The target was the bacterial ATP-dependent Clp protease adapter protein ClpS.

Target sequence: MSTEQPAVTVRPAVSFAVASDEELERPYRVIVQNDDVTPMDFVVIVLRVFFGLDLARAEQVMLTAHYEGRALVTVLPLQEAQERVYQAHHAAREAGYPLTFYLEPDEQ

Starting minibinder sequence: MSEEVKKAVEKIKKALEKVKKELEKSDEEQGTLVVEKSSDELLRNMPEVAREFGKEFNVILFRTKSGKIIFNLIKRSFQ

Structure prediction before any mutation:
């Protein structure tokens, strides 16, 4: 099957998320992406407030993101992960920062 | 970034603009873009795309277990 498939098939939808109830309960990795704008101490605050990390872990995650470009924050069920990311993004944007998280399935 | 991934990124950005325009005309509080097929290279480029749209929306980016990439764009006035 070495077909010349399109690389991307896009299906826009305006309304609710497509995740099933079963998928919403699956564990997802919350990933923070480095940016060159958000102050390091603000990243630590967000990690502690919205993801419940203690100071040492939040600093480790922040430094990993800084030096490696991205870092694992924590693992949460998809529904909770979406809510926590929403809250973290909202706080970052209110402060004027482009701090960004994304989610991927936890394969372990 | 490969030329194939560059084209896919531009296609995704255009699709996100369409979702944005439909949301702005709609009573719905959120919209979704599903990218049916992904690669690790494409996925690595998606957070920057989400950040770009994050100026106007709260954008939740995730990959499903089947390998789809999901963008949920949520109006910032929505709680």
């Amino acid at each position: 099957m070495s077909t010349e498939q399109p690389a991307v098939t896009v299906r826009p939808a305006v309304s609710f998320a497509v995740a099933s109830d079963e998928e919403l309960e699956r564990p997802y990795r919350v990933i923070v992406q480095n940016d060159d704008v958000t102050p390091m101490d603000f990243v630590v605050i967000v990690l502690r407030v919205f993801f419940g990390l203690d100071l040492a872990r939040a600093e480790q995650v922040m430094l990993t993101a800084h030096y490696e470009g991205r870092a694992l924050v924590t693992v949460l069920p998809l529904q909770e992960a979406q809510e926590r990311v929403y809250q973290a993004h909202h706080a970052a944007r209110e402060a004027g920062y482009p701090l960004t998280f994304y989610l991927e399935p936890d394969e372990q | 970034m490969s030329e194939e991934v560059k084209k896919a990124v531009e296609k995704i950005k255009k699709a996100l603009e369409k979702v944005k325009k439909e949301l702005e005309k709609s009573d719905e509080e959120q919209g979704t873009l599903v990218v049916e097929k992904s690669s690790d290279e494409l996925l690595r480029n998606m957070p920057e795309v989400a950040r770009e749209f994050g100026k106007e929306f709260n954008v939740i980016l995730f990959r499903t277990k089947s390998g789809k990439i999901i963008f949920n764009l949520i109006k910032r006035s929505f709680q």

All structures and effects on binding described here were predicted computationally, and none was measured.

## Design 1

L23->F altered a leucine in binder helix 1 that had no persistent contact with the target. When placed in the starting design, it was predicted to be highly unfavorable to binding. The complex could no longer be modelled reliably, perhaps because the larger ring disturbed the binder's own packing. The starting sequence remained the working design.

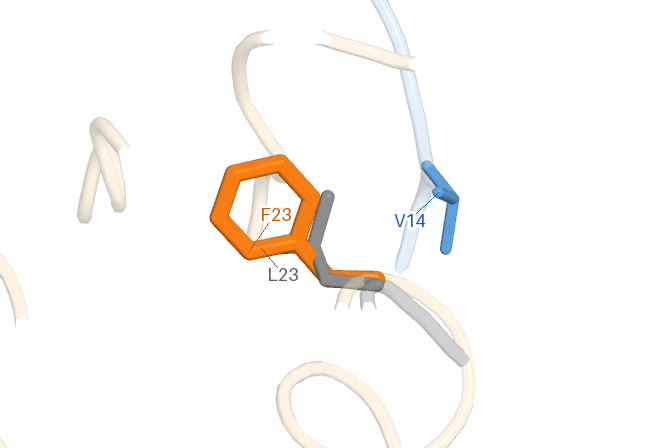
L23->F overlaid on the earlier pose near target V14, with the old side chain gray, the new one orange and target residues blue. Only one of the repeated predictions is pictured each time, with dashes for its possible hydrogen bonds; the text counts only contacts that most of the models share.

## Design 2

K65->P replaced a binder loop lysine that lay near the similarly charged target R26. Versus the working design, it was predicted to bind better. The proline rested against target P105, and the gain may have come from this nonpolar contact, relief of charge repulsion or a stiffer loop. The substitution was carried forward.

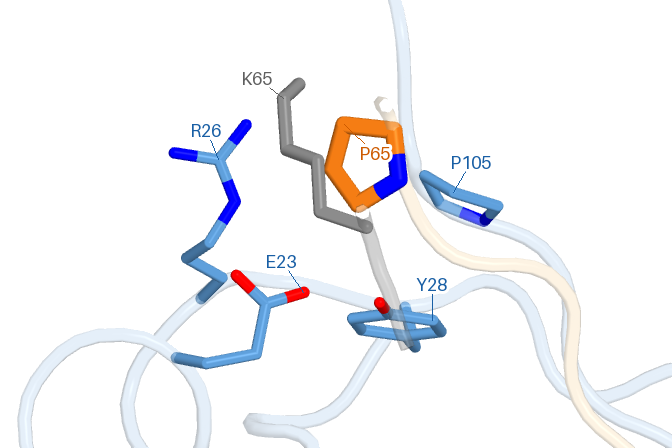
K65->P with target E23, R26, Y28 and P105.

## Design 3

K75->M changed a binder loop residue that only grazed target Y86. Following this substitution, predicted binding was greatly reduced. Methionine made similarly marginal contact with Y86, while binder I12 gained a contact with target V8. These contacts did not explain the loss, and K75 was kept.

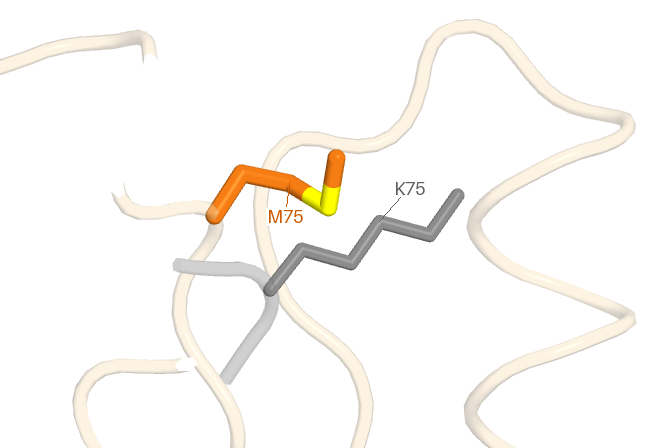
K75->M, with no target residue near enough to be shown.

## Design 4

R51->W replaced an arginine in binder helix 2 that lay against target Q33 and P98 and hydrogen-bonded to the backbone of target N34. In the working design, it appeared strongly unfavorable to predicted binding and was discarded. No reliable binding pose emerged. The rigid indole probably could not reproduce the reach and hydrogen bonding of arginine.

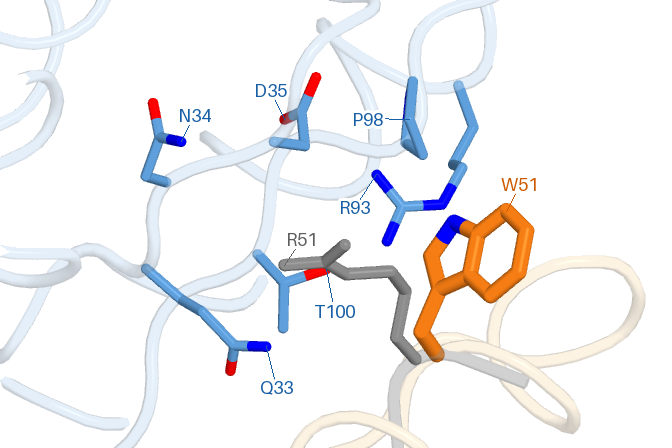
R51->W overlaid on the earlier pose, with target Q33, N34, P98 and T100.

## Design 5

K37->L altered a binder loop lysine with no consistent target partner. Versus the working design, it was predicted to bind far worse and was not retained. The leucine brushed target P6, and binder P47 gained a contact with target Q33. Neither change accounted for the decline.

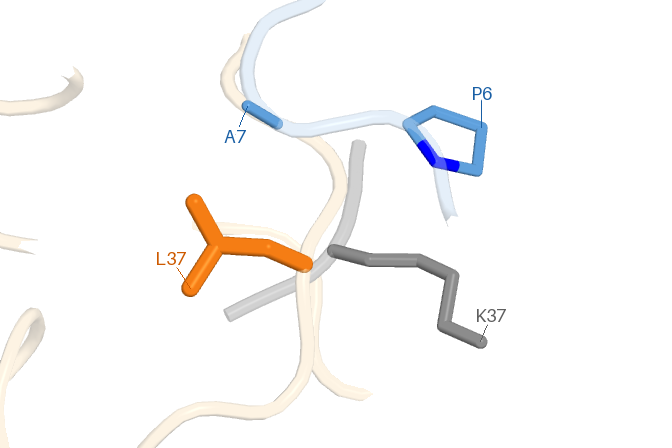
K37->L with target P6 and A7, the earlier binder overlaid on the new pose.

## Design 6

A15->M and N58->S were introduced together. Binder A15, in helix 1, lightly touched target V8, while N58, in strand 2, contacted target Y86 and H89 and hydrogen-bonded to H89 and the Y86 backbone. Following these substitutions, computed binding was sharply reduced, and both were dropped. The binder could not be placed with confidence. Serine may have been too short to preserve the hydrogen bonds, although the added bulk at position 15 could also have been responsible.

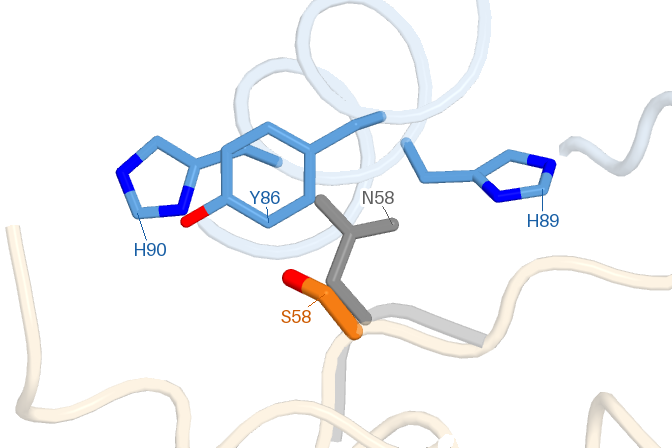
N58->S with target Y86, H89 and H90.

## Design 7

V34->I was combined with F62->R. Binder V34, in strand 1, grazed target A7, and F62, in strand 2, sat against target Y28, L78 and L103. The pair was predicted to be very unfavorable to binding and was not kept. No dependable complex was obtained. Placing a charge against a hydrophobic patch was a plausible cause, but neither substitution was tested alone.

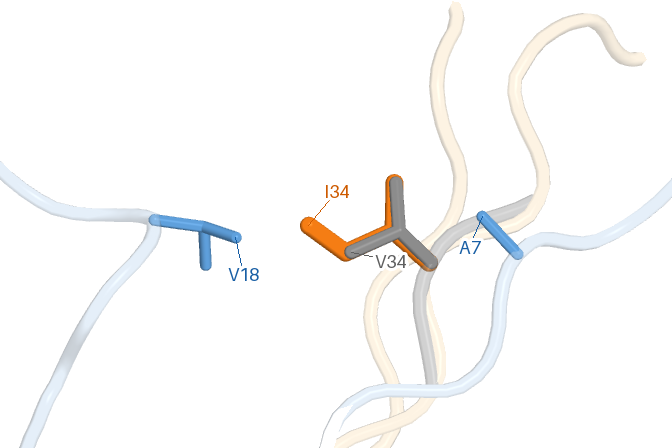
V34->I overlaid on the earlier pose, with target A7 and V18.

## Design 8

I60->M and R76->K changed a binder strand 2 residue contacting target Q82 and Y86 and a loop residue salt-bridged to target E94. Versus the working design, this variant was predicted to bind much worse and was set aside. Its pose was uncertain. Losing a β-branched side chain suited to a strand, altering the salt bridge, or both may have contributed.

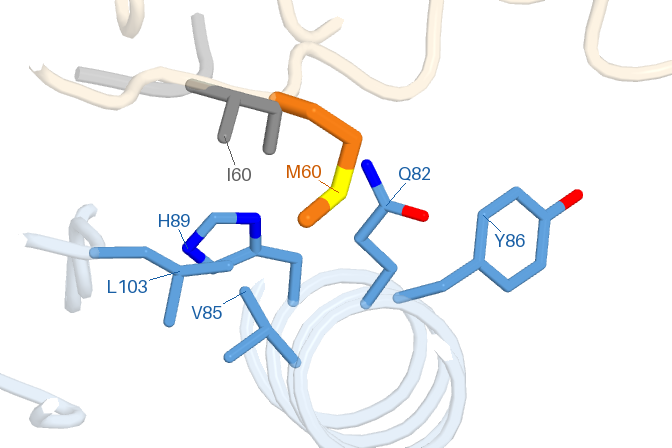
I60->M with target Q82, V85, Y86, H89 and L103.

## Design 9

R51->K replaced the binder helix 2 arginine that engaged target Q33, P98 and the N34 backbone. Following this substitution, predicted binding was greatly reduced, so R51 stayed. Lysine only skimmed P98 and lacked the hydrogen bond. Binder F62 and R63 also lost packing with target Y28 and P105, respectively. With the tryptophan result, this suggested a need for the guanidinium group that neither charge nor bulk alone could meet.

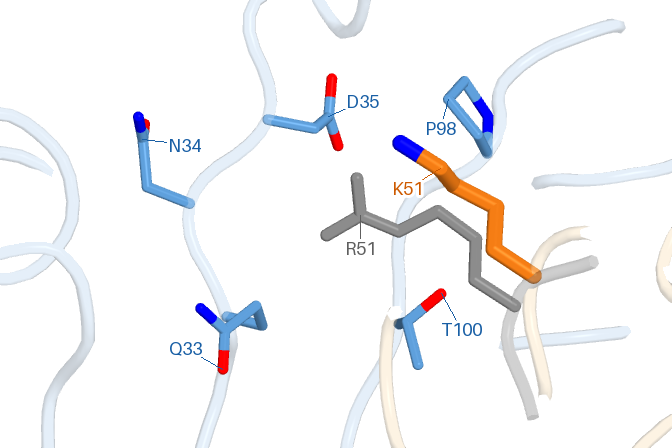
R51->K with target Q33, N34, D35, P98 and T100.

## Design 10

Q79->L changed the binder's C-terminal residue, which had no stable target contact. It seemed essentially inconsequential for predicted binding and was not adopted. Leucine met target H90, and binder I74 gained a contact with target F16. Packing at a probably mobile chain end may have been worth little.

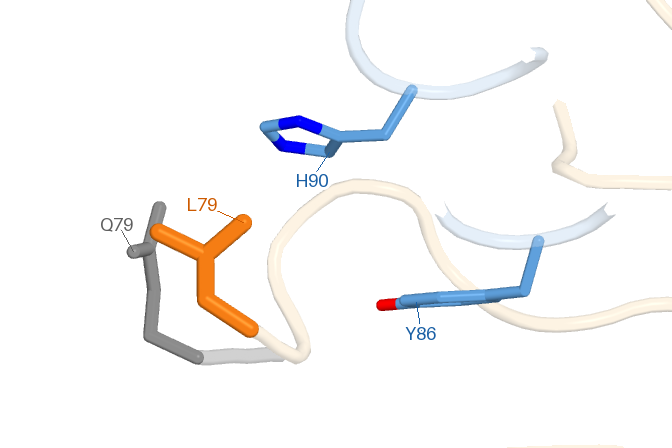
Q79->L with target Y86 and H90.

## Design 11

E48->D was paired with R76->W. Binder E48, in helix 2, had marginal contact with target Q33, and loop residue R76 formed a salt bridge with target E94. Versus the working design, the pair was predicted to bind far better, and both were carried forward.

D48 hydrogen-bonded to Q33, and W76 lay across target H89, H90 and R93. The binder K55 backbone gained a hydrogen bond to R93 and binder F78 gained packing with H90 and R93, while binder R51 lost its contact with target P98. A broad indole plausibly suited the flat histidine and arginine groups on this target helix, although the two contributions were not separated.

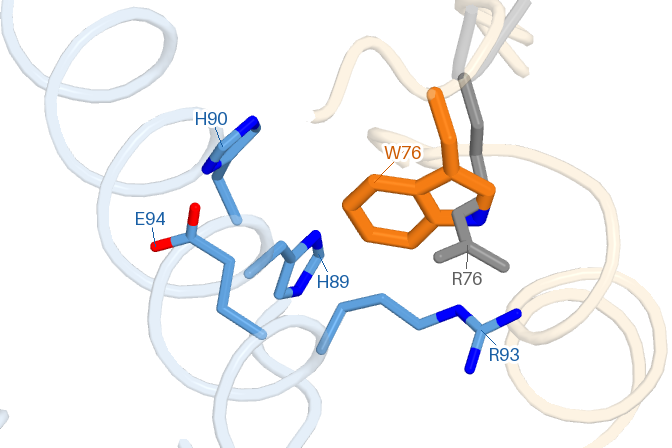
R76->W with target H89, H90, R93 and E94.

## Design 12

Q30->Y and F78->N were made together. Binder Q30, in strand 1, brushed target V14 and S15, while loop residue F78 contacted target H90, R93 and E94. Following these substitutions, modelled binding was reduced, and neither was kept. Y30 contacted target S15 and F16 and hydrogen-bonded to the F16 backbone, whereas N78 had no lasting partner. The contacts did not establish which substitution caused the decline.

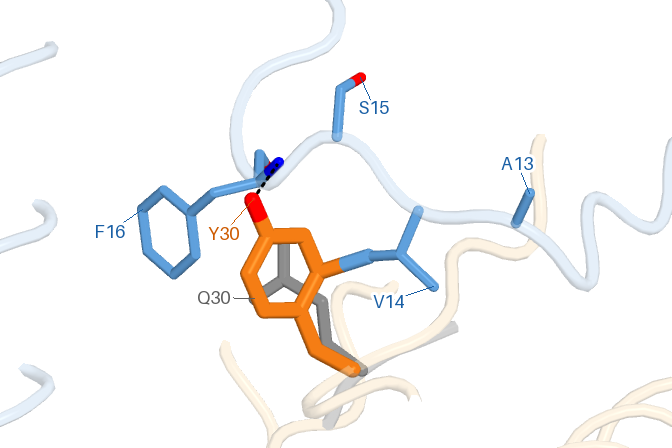
Q30->Y with target A13, V14, S15 and F16.

## Design 13

F78->I alone replaced the binder ring that lay against target H90, R93 and E94. In the working design, it appeared to matter little for predicted binding and was not adopted. Isoleucine made no persistent target contact, suggesting that the ring's contacts were dispensable. The preceding decline therefore more likely reflected Y30 or something particular to asparagine.

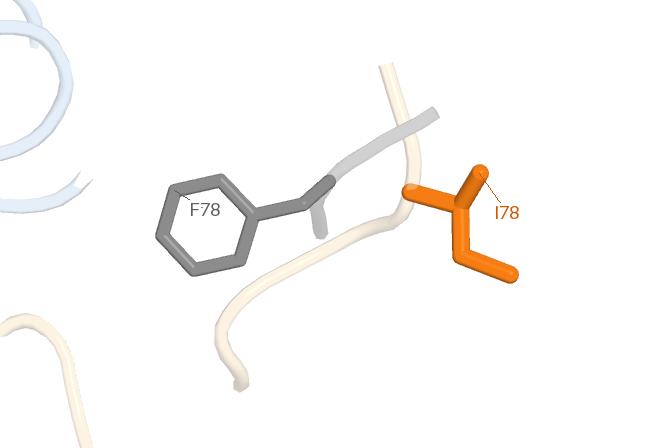
F78->I, with the earlier binder overlaid on the new pose and no target residue close enough to draw.

## Design 14

P65->K and W76->R restored two original binder loop residues. P65 had contacted target R26 and P105, and W76 had covered target H89, H90 and R93. Versus the working design, the variant was predicted to bind far worse, so P65 and W76 were retained.

The pose shifted, and binder K55 and F78 lost the contacts gained in design 11. K65 formed a salt bridge with target E107 but again lay beside R26, while R76 regained its bridge to target E94. These ion pairs apparently could not replace the combined packing of proline and tryptophan.

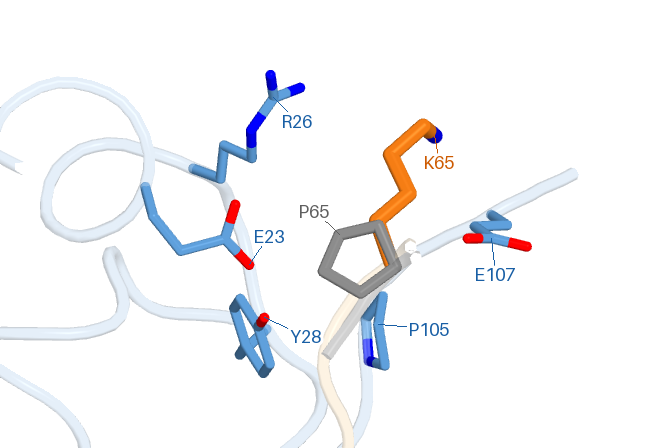
P65->K with target E23, R26, Y28, P105 and E107.

## Design 15

L33->Y accompanied the reversion D48->E. Binder L33, in strand 1, grazed target V8 and T9, and D48 hydrogen-bonded to target Q33. Following these substitutions, predicted binding was reduced, and both were discarded. Y33 had no consistent target contact, while E48 preserved the hydrogen bond. The binder shifted, and its F78 exchanged packing with target H90, R93 and E94 for a backbone hydrogen bond to target Y86. Either larger side chain might have caused the shift.

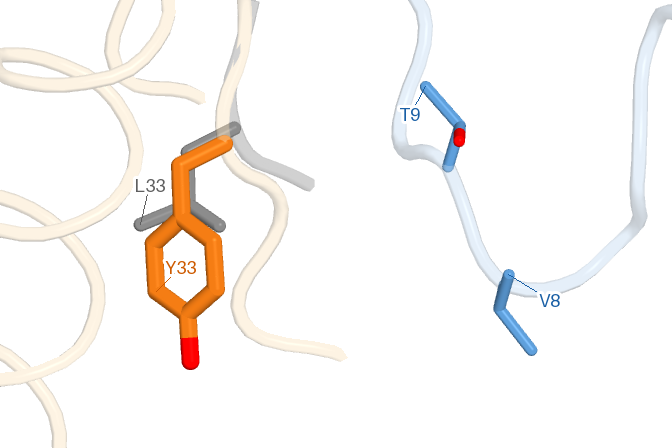
L33->Y with target V8 and T9.

## Design 16

K11->T altered a binder helix 1 residue without a regular target partner. It seemed roughly neutral for predicted binding and was not carried forward. Threonine contacted target P6, a small peripheral interaction that presumably added little.

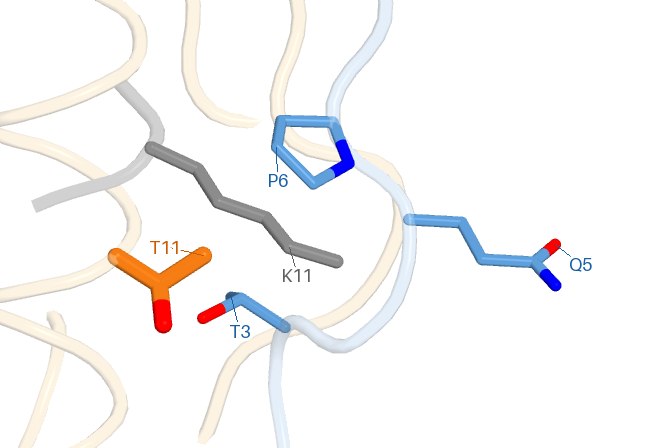
K11->T with target T3, Q5 and P6.

## Design 17

V59->A shortened a binder strand 2 residue whose backbone hydrogen-bonded to target H89. Versus the working design, it was predicted to bind much worse and was rejected. Alanine scarcely reached H89. Hydrogen bonds from binder K55, N58 and R63 to target R93, the Y86 backbone and Y28, respectively, were lost, although binder I60 and W76 gained contacts with target V85 and Y86. Valine, which favors strand conformations, may have held this segment in position.

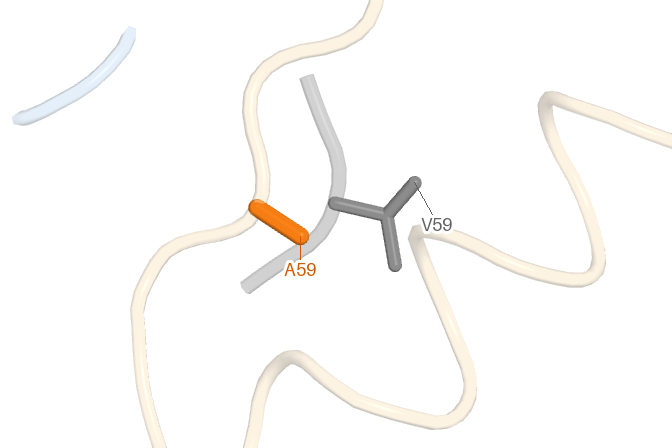
V59->A, with no target residue near enough to be shown.

## Design 18

F78->S put a small polar residue in place of the binder loop ring contacting target H90, R93 and E94. Following this substitution, computed binding was essentially unaltered, and F78 was kept. Serine only brushed target Y86. Binder Q30 gained packing with target S15, and binder R51 lost it with target T100. Position 78 again appeared not to require an aromatic ring.

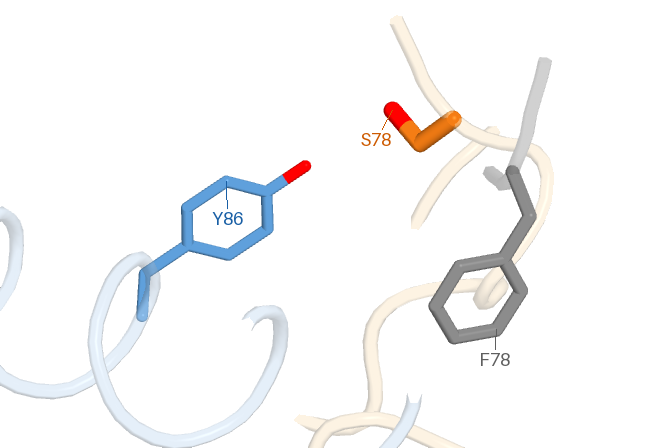
F78->S with target Y86, the earlier binder overlaid on the new pose.

## Design 19

L43->W enlarged a binder helix 2 residue that had no sustained target contact. In the working design, it was predicted to be favorable to binding and was adopted. Tryptophan rested against target Y102 and E104 and hydrogen-bonded to E104. Binder Q30 gained a hydrogen bond to the target S15 backbone and binder I60 met target V85, while binder R63 lost contact with target P105. The indole probably spanned a gap that leucine could not, supplying both surface and a hydrogen-bond donor.

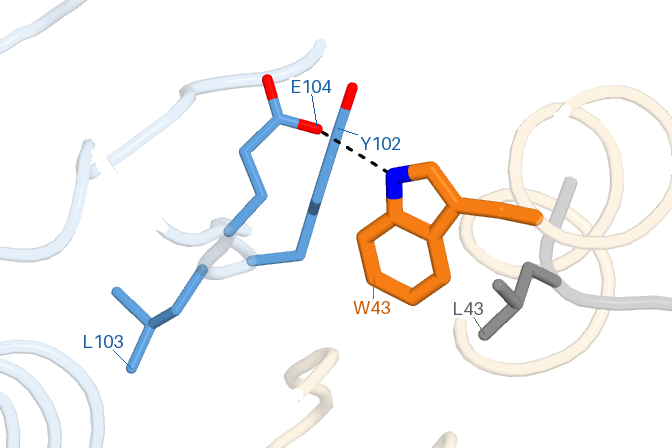
L43->W with target Y102, L103 and E104.

## Final design and target preferences

Design 19 was the best overall. It carried L43->W, E48->D, K65->P and R76->W and was predicted to bind far better than the starting design.

Final sequence: MSEEVKKAVEKIKKALEKVKKELEKSDEEQGTLVVEKSSDELWRNMPDVAREFGKEFNVILFRTPSGKIIFNLIKWSFQ

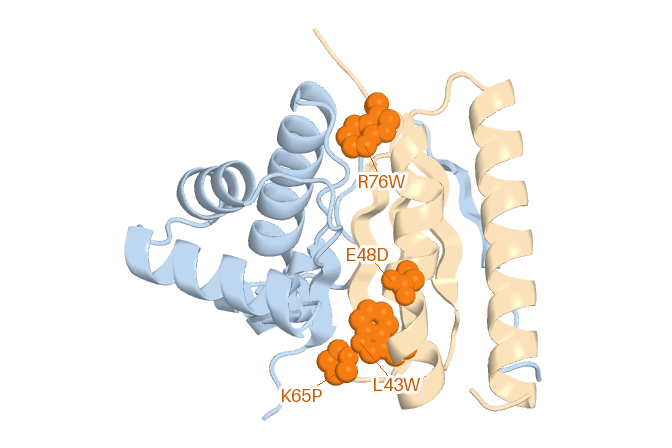
The final complex, with the target pale blue, the binder pale orange and side chains differing from the start as orange spheres.

The predictions favored an interface built around binder strand 2, where L61 and R63 paired backbone to backbone with target L103. Valine was preferred to alanine at binder position 59. Polar N58 and hydrophobic I60 and F62 also appeared worth preserving, although they were changed only in double substitutions. Binder Q30, T32 and V34 formed a second backbone pairing, with target R11, T9 and A7.

Around these strands, the predictions favored arginine at binder position 51 to reach the target N34 backbone, tryptophan at 43 against target Y102 and E104, and proline over lysine at 65 beside target R26. They also favored tryptophan at 76, against target H89, H90 and R93, in combination with aspartate at 48 near target Q33.

The predictions argued against replacing binder R51 even with lysine, and against L23->F, K37->L and K75->M, although those three positions had little target contact. Extra packing at binder positions 11 and 79 brought no clear predicted benefit, and position 78 tolerated both isoleucine and serine.